# Reading a nanobody interface on a UPF0235 protein

Our target is DCX07_04440, a UPF0235 family protein from Planctomycetota. The site we are considering spans two helices and neighboring strands and loops, mixing charged side chains with hydrophobic ones.

Target sequence: MRQQAGGVVVAVKAVPGASRDRVVGVLGDCLKIATSTAAEKGKANRALAAALADVLGVSPKSVELVSGPTSPRKEFLVTGLSADEARRRLTEA

The starting binder, a nanobody of 126 residues: EVQLLESGGGLVQPGGSLRLSCAASGFLVGYRYMSWVRQAPGKGPEWVSGIKRFKDTTYYADSVQGRFTISRDNSKNTLYLQMNSLRAEDTAVYYCARSLVLGPGPPTDIDDFDSRGQGTLVTVSS

The two are predicted to dock like this:
């Protein structure tokens, strides 16, 4: 994950087939989330943004998709945390 | 390796109090949704109480509301359940449990918890 002006870019990989949204783990700096939201990519991206906000303890309004709207690997801009604190919260999760 | 070790159970008279502890290793209790779940003899598991990650927002089953208090000490990586005004129907094995489920509201379904300890027995009897 990388620091940018205005926030931290966090990589998230979606894993299909979950009955409820849940953390699967962290690989490198990439957070893996199993999602219950199938098929409808707009809904899946919103669900992943909300899930990332929950993991990091920030408002959903602080999380914005910036890359990969149709890809299982996505990047979100997170405001209100440093890269070091975000990494700590992700790796301790 | 995730490990959860419950302690503090025992035999107590109705109206008595106990404090349960759950020592965690392999993860930080402050970063997870943590709960107490109990299983009475001959019954299925019942969610009792939960505490939200990062914040001290707490939740309770109706059956224990006002009598039990969940808390945690992040510096000791330990979850607690203070149980007051104990009743015979509180007799159960008590488990500390971790959830990886995300979203609003407490996970209260036993299938929402990915880890639990061996449990500590609480017996409330005259």
């Amino acid at each position: 994950m990388r620091q940018q002006a205005g926030g931290v870019v966090v990589a998230v990989k979606a894993v299909p087939g979950a009955s409820r949204d849940r953390v699967v783990g962290v690989l490198g700096d990439c957070l893996k989330i199993a999602t219950s939201t199938a098929a409808e990519k707009g809904k899946a991206n919103r669900a992943l943004a909300a899930a990332l906000a929950d993991v990091l303890g920030v408002s959903p309004k602080s999380v914005e998709l910036v890359s990969g709207p149709t890809s299982p690997r996505k990047e979100f801009l997170v405001t209100g945390l440093s890269a070091d604190e975000a990494r700590r919260r992700l790796t301790e999760a | 390796e995730v490990q959860l070790l419950e302690s503090g159970g025992g035999l107590v008279q109705p109206g008595g109090s106990l404090r349960l502890s759950c020592a965690a290793s392999g993860f930080l209790v402050g970063y997870r949704y943590m709960s107490w779940v109990r299983q009475a003899p001959g019954k299925g598991p019942e969610w009792v109480s939960g505490i939200k990650r990062f914040k001290d927002t707490t939740y309770y089953a109706d059956s224990v509301q006002g009598r039990f208090t969940i808390s945690r000490d992040n510096s000791k990586n330990t979850l607690y359940l203070q149980m007051n005004s104990l009743r015979a129907e509180d007799t159960a094995v008590y488990y500390c449990a971790r959830s990886l489920v995300l979203g609003p509201g407490p996970p209260t379904d036993i299938d929402d918890f990915d880890s639990r300890g061996q449990g500590t027995l609480v017996t409330v009897s005259s």

Every structure and binding effect we discuss is computed, and none is measured. Residues are numbered sequentially along each chain, without an antibody numbering scheme. Each mutant is made from the best design so far, which we call the template.

## The binding loops CDR1, CDR2 and CDR3

In CDR1, the binder's Arg32 lies against target Ala93 and hydrogen-bonds to its backbone. Is the binder improved by tyrosine in place of Arg32? It appears not; predicted binding worsens, and we keep arginine. The mutant cannot be placed reliably on the target, so we can only suspect that the large, rigid ring fits poorly here.

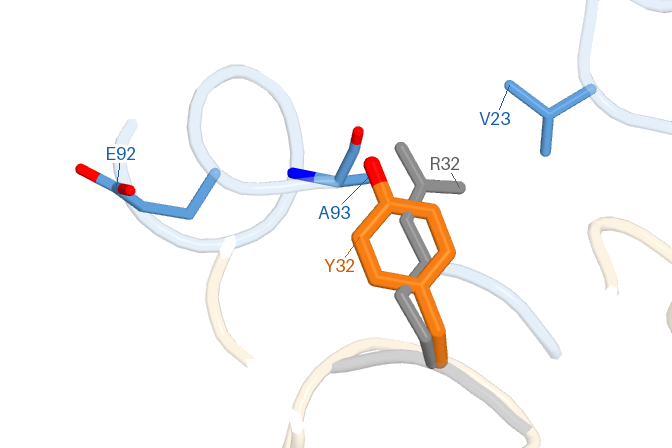
Tyrosine in place of Arg32, overlaid on the template's pose near target Val23, Glu92 and Ala93, with the old side chain gray, the new one orange and target residues blue. Only one of the repeated predictions is pictured each time, with dashes for its possible hydrogen bonds; a bond that most other predictions lack is treated as absent in the text.

In CDR3, Leu100 makes a backbone-to-backbone hydrogen bond with target Val23. Does alanine in place of Leu100 leave binding unchanged? Yes, the prediction is about the same, and the template stays. Alanine makes the same bond, which suggests that the main chain does the work here.

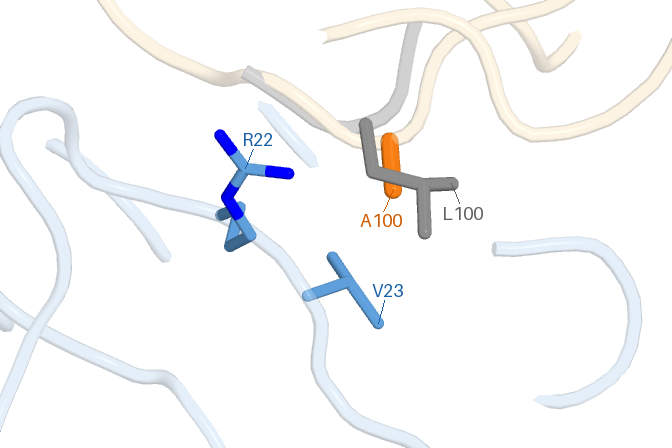
Alanine in place of Leu100, beside target Arg22 and Val23.

The binder's Phe54 rests on target Val55, Leu56, Gly57 and Arg89. Its Leu102 pairs backbones with target Asp21 and also touches Arg22, Val23, Ile33, Ala51, Asp54 and Val55. Does tyrosine in place of Phe54, with valine in place of Leu102, help or hurt? It helps predicted binding, and both edits enter the template.

Tyrosine keeps the ring's contacts and adds a hydrogen bond to the Val55 backbone. Valine keeps the backbone pairing but touches only Asp21 and Ala51. Meanwhile, binder Arg53 gains a salt bridge to target Asp54 and contact with Val55. The new polar bonds may explain the gain, but neither edit can claim it alone.

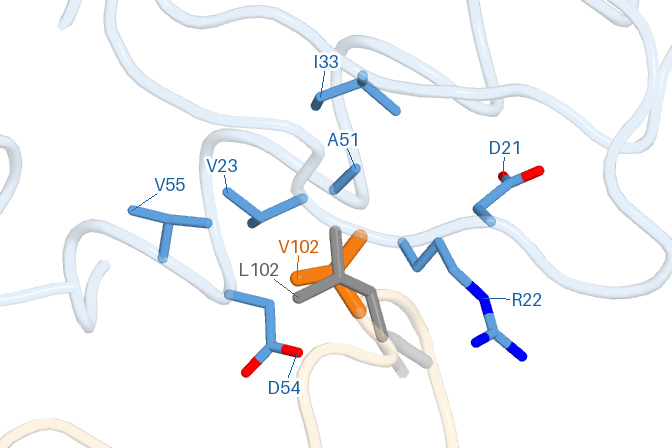
Valine in place of Leu102, among target Asp21, Arg22, Val23, Ile33, Ala51, Asp54 and Val55.

The binder's Tyr31 hydrogen-bonds to target Arg88 and leans on Arg89 and Glu92, while its Asp112 forms a salt bridge with target Arg20. Should we consider glutamine in place of both Tyr31 and Asp112 a downgrade? Yes, a large predicted downgrade, and neither edit is kept. No trustworthy complex emerges, perhaps because an aromatic surface and a charge pair disappear together.

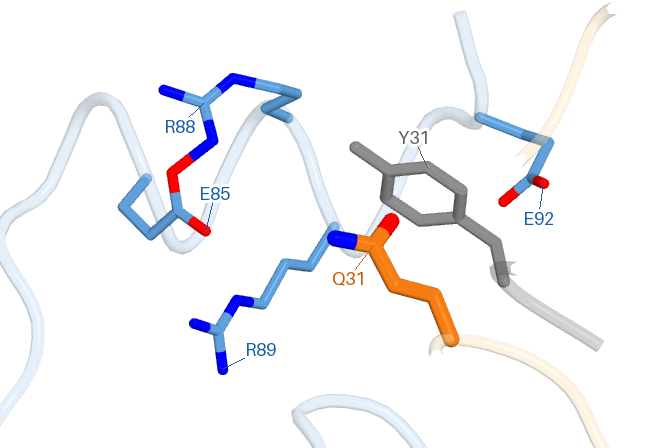
Glutamine in place of Tyr31, near target Glu85, Arg88, Arg89 and Glu92.

In CDR2, Arg53 pairs with target Asp54 and touches Val55, while Tyr54 bonds to the Val55 backbone and covers the adjoining patch. Could lysine in place of Arg53, with leucine in place of Tyr54, boost affinity? No, predicted affinity drops sharply, and the template stands. The bound arrangement is uncertain. Lysine preserves the charge, so the loss may reflect arginine's geometry, tyrosine's ring and hydroxyl, or both.

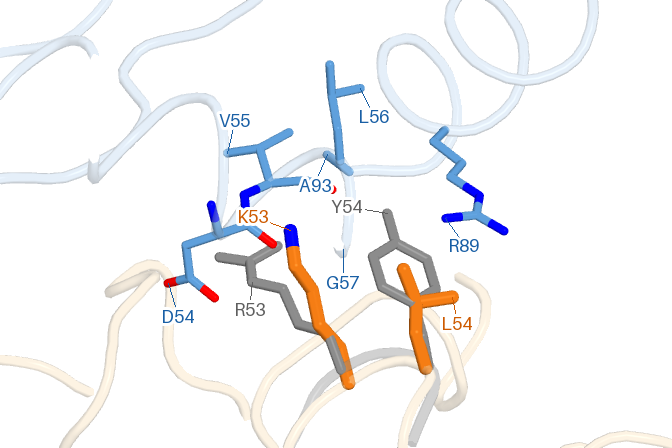
Lysine in place of Arg53 and leucine in place of Tyr54, overlaid on the template's pose near target Asp54, Val55, Leu56, Gly57 and Arg89.

## Around CDR3 and the target's Arg20

The binder's Gly105 only grazes target Arg20. With arginine in place of Gly105, does the mutant retain, exceed or fall short of the template's binding? It exceeds it in the prediction and becomes the template.

Arg105 lies against Arg20 and hydrogen-bonds to it through the binder's backbone, while binder Arg53 loses contact with target Val55. Two positive charges now sit close together, but the added bond and surface contact apparently outweigh the repulsion.

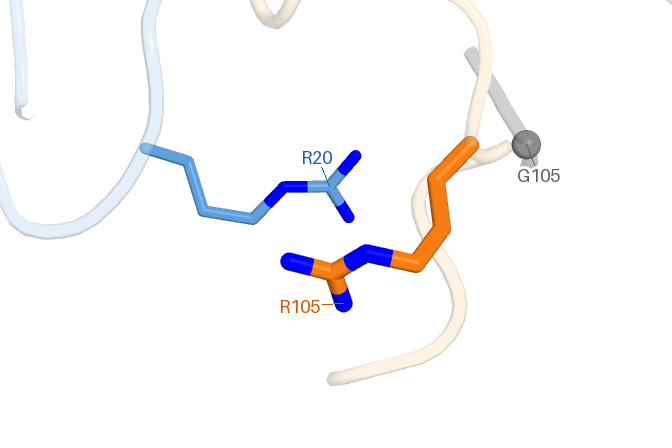
Arginine in place of Gly105, beside target Arg20.

The binder's Val101 also touches Arg20. Its neighbor Val102 pairs backbones with target Asp21 and, in this template, contacts Arg22, Ala51 and Val55. Is the binder improved by glutamate in place of Val101 and leucine in place of Val102? It appears not; predicted binding is far worse, and we keep both valines.

An acid near Arg20 sounds attractive, yet no dependable pose results. Partly burying that charge could be costly, or leucine could shift the loop; we cannot separate the two.

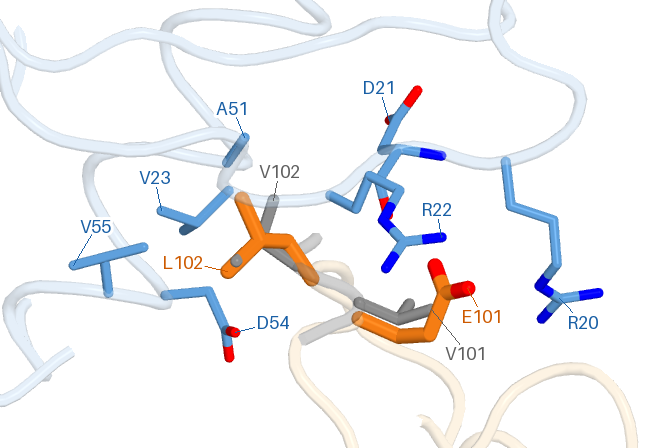
Glutamate in place of Val101 and leucine in place of Val102, near target Arg20, Asp21, Arg22, Ala51 and Val55.

Keep those contacts of Val102 in mind, and note that binder Leu28 touches target Glu92. Does valine in place of Leu28, with isoleucine in place of Val102, leave binding unchanged? No, computed binding goes down, and both edits are dropped.

Val28 still touches Glu92. Ile102 keeps valine's contacts and also reaches target Val23, Ile33 and Asp54. The contacts do not explain the loss, and they remind us that touching more of the target need not improve a design.

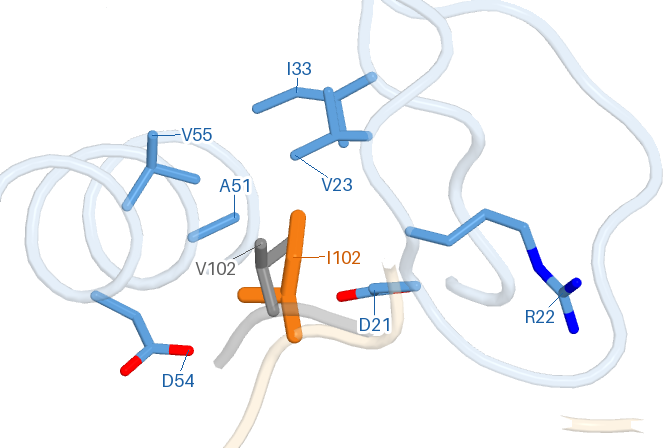
Isoleucine in place of Val102, among target Asp21, Arg22, Val23, Ile33, Ala51, Asp54 and Val55.

Recall the salt bridge between binder Asp112 and target Arg20. Does threonine in place of Asp112 help or hurt? It hurts predicted binding, so aspartate stays. Threonine scarcely reaches Arg20, and binder Arg105 loses its backbone bond to that residue, although binder Arg53 regains contact with target Val55. The acid plausibly holds Arg20 where the rest of CDR3 can engage it.

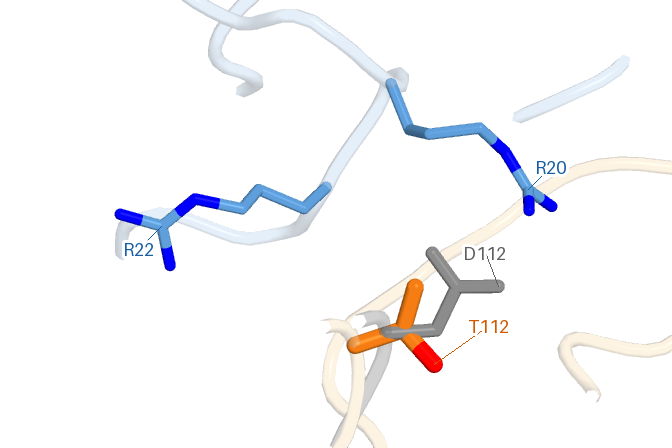
Threonine in place of Asp112, near target Arg20 and Arg22.

## The target's helices and the loops beside them

The binder's Tyr54 bonds to the backbone of target Val55 and also covers Leu56, Gly57 and Arg89, whereas its Pro107 merely brushes target Arg20. Is glutamate in place of Tyr54, with tyrosine in place of Pro107, a downgrade? Yes, a severe one by prediction, and the template is unchanged. With no convincing pose to inspect, we might suspect the lost ring in CDR2, a loosened CDR3, or both.

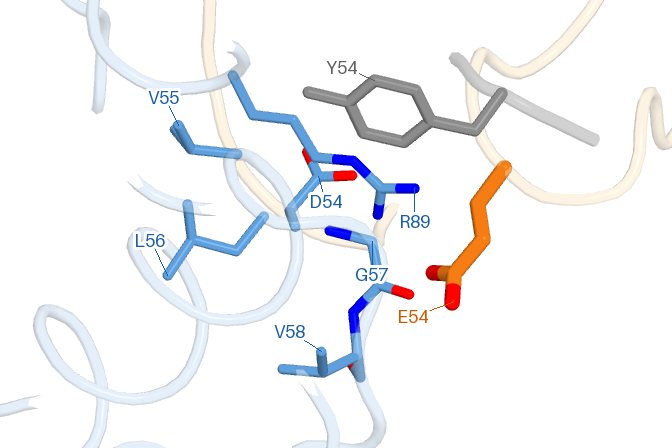
Glutamate in place of Tyr54, overlaid on the template's pose near target Asp54, Val55, Leu56, Gly57, Val58 and Arg89.

The binder's Arg53 sits against target Asp54 in a salt bridge. Could aspartate in place of Arg53 strengthen binding? No, it is expected to weaken binding greatly, and we keep arginine. The mutant's placement is unreliable, but the likely reason is simple: an attractive pair becomes two acids facing each other.

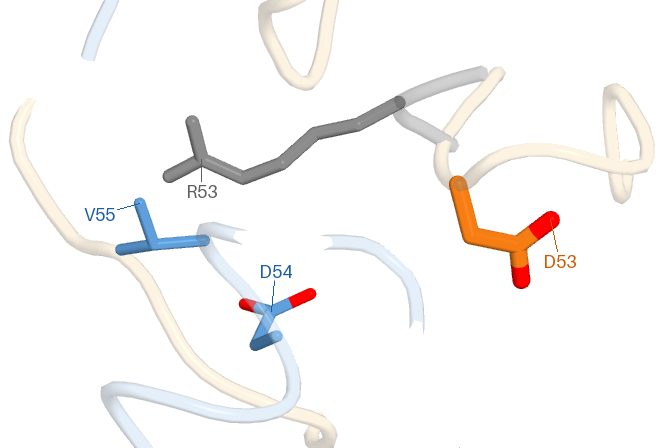
Aspartate in place of Arg53, overlaid on the template's pose beside target Asp54 and Val55.

In the present template, binder Arg32 hydrogen-bonds to the backbones of target Glu92 and Ala93 and rests against Ala93. Does histidine in place of Arg32 match, exceed or fall short of that template? It exceeds it in modelled binding, and histidine is carried forward.

His32 keeps the Glu92 bond and the Ala93 contact but gives up the Ala93 bond. Binder Tyr31 recovers its hydrogen bond to target Arg88, which had lapsed in the template's model. Perhaps a compact polar ring suits the end of the target chain better than long arginine or bulkier tyrosine does, letting its neighbor settle.

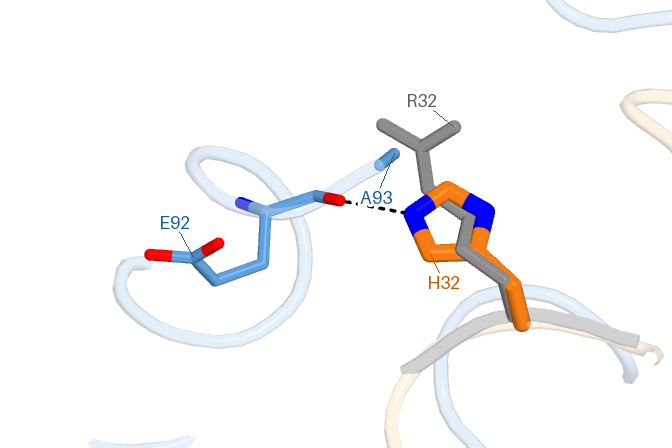
Histidine in place of Arg32, beside target Glu92 and Ala93.

That neighbor, Tyr31, also lies against target Arg89 and Glu92, while binder Arg105 touches and bonds to target Arg20. Is the binder improved by glutamine in place of Tyr31 and tryptophan in place of Arg105? It appears not; predicted binding falls steeply, and neither edit stays. No clear pose emerges. Both mutants carrying Gln31 fare badly, which hints that the ring matters, but each includes a second edit.

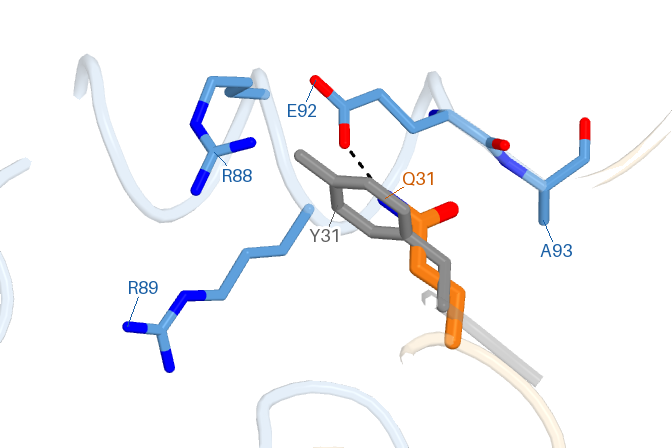
Glutamine in place of Tyr31, near target Arg88, Arg89, Glu92 and Ala93.

## The CDR3 and CDR1 sides of the site

Now take binder Arg105 alone, lying against target Arg20 and bonding to it through the main chain. Does proline in place of Arg105 leave binding unchanged? No, computed binding goes far down, so arginine remains. We have no secure pose, but proline may forbid a backbone shape that both glycine and arginine allow.

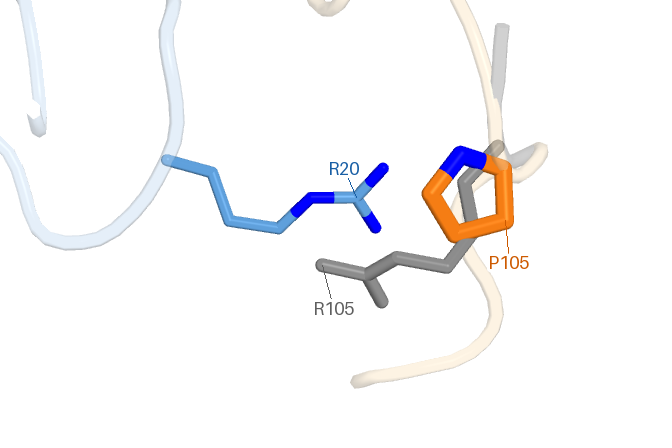
Proline in place of Arg105, overlaid on the template's pose beside target Arg20.

The binder's Leu28 rests against target Glu92. Does asparagine in place of Leu28 help or hurt? Neither, as far as the prediction shows, and leucine stays. Asparagine keeps the contact and adds a hydrogen bond to Glu92, but binder Tyr31 loses its bond to target Arg88. The two changes may cancel.

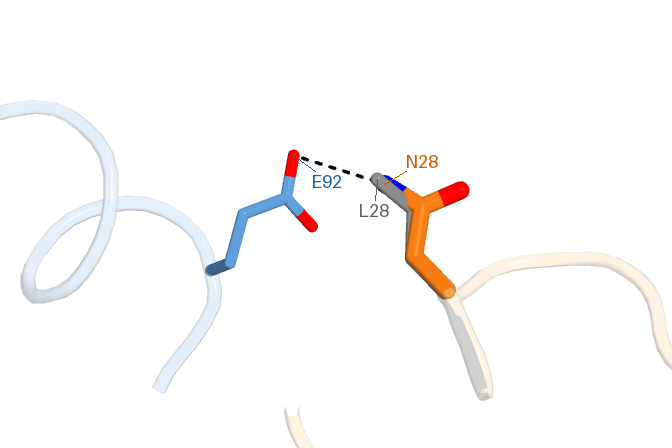
Asparagine in place of Leu28, beside target Glu92.

In the template, Tyr31 engages target Arg88, Arg89 and Glu92, while binder Pro106 has only glancing contact with target Arg20. Should glutamate in place of Tyr31, with lysine in place of Pro106, count as a downgrade? Yes, a large predicted one, and we discard both. The complex cannot be modelled with confidence. Glutamate might be repelled by Glu92 despite the nearby arginines, and lysine might reshape CDR3 or repel Arg20.

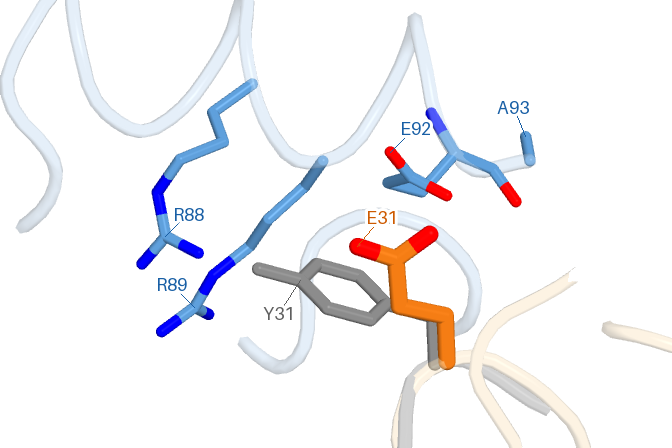
Glutamate in place of Tyr31, overlaid on the template's pose near target Arg88, Arg89, Glu92 and Ala93.

The backbone of binder Gly103 hydrogen-bonds to target Asp54. Could arginine in place of Gly103 boost affinity? No, expected affinity is much lower, and glycine stays. No reliable pose supports a salt bridge to Asp54. The loop may need glycine's backbone freedom, or there may be no room for a side chain.

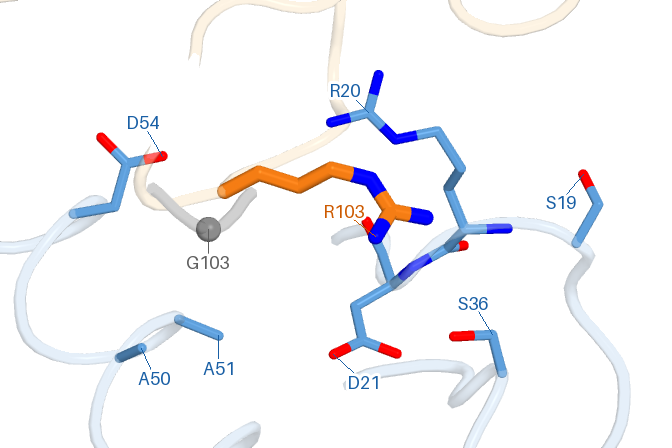
Arginine in place of Gly103, overlaid on the template's pose near target Arg20, Asp21, Ala50, Ala51 and Asp54.

## The whole interface

The best design carries histidine in place of Arg32, tyrosine in place of Phe54, valine in place of Leu102 and arginine in place of Gly105. Its predicted binding is far better than that of the start, and its interface is modelled with moderate confidence.

Final sequence: EVQLLESGGGLVQPGGSLRLSCAASGFLVGYHYMSWVRQAPGKGPEWVSGIKRYKDTTYYADSVQGRFTISRDNSKNTLYLQMNSLRAEDTAVYYCARSLVVGPRPPTDIDDFDSRGQGTLVTVSS

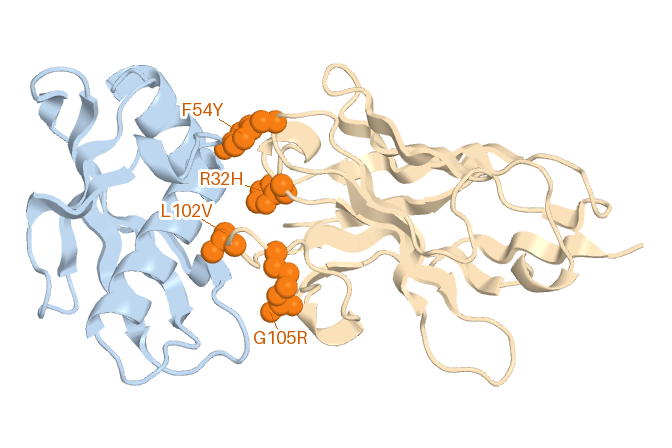
The final complex, with the target pale blue, the binder pale orange and the side chains that differ from the start as orange spheres.

So what does this target want from a binder? Around its Arg88 to Ala93 stretch, the predictions favor compact, polar His32 beside aromatic Tyr31, though tyrosine is never edited alone. Around target Asp54 and Val55, they favor a positive Arg53 and, on the evidence of paired edits, a Tyr54 that supplies both ring and hydroxyl.

In CDR3, they favor main-chain hydrogen bonds from binder positions 100, 102 and 103, with glycine at 103 and, less certainly, valines at 101 and 102. Target Arg20 is best served by an acid at binder position 112 together with arginine at 105. There is some freedom at position 100, which accepts alanine, and at 28, which accepts asparagine.

The predictions argue against an acid at binder position 53, tyrosine at 32, arginine at 103, proline at 105 and removing the charge at 112. They also counsel against giving up either interface tyrosine, or choosing a charged residue merely because an opposite charge lies nearby.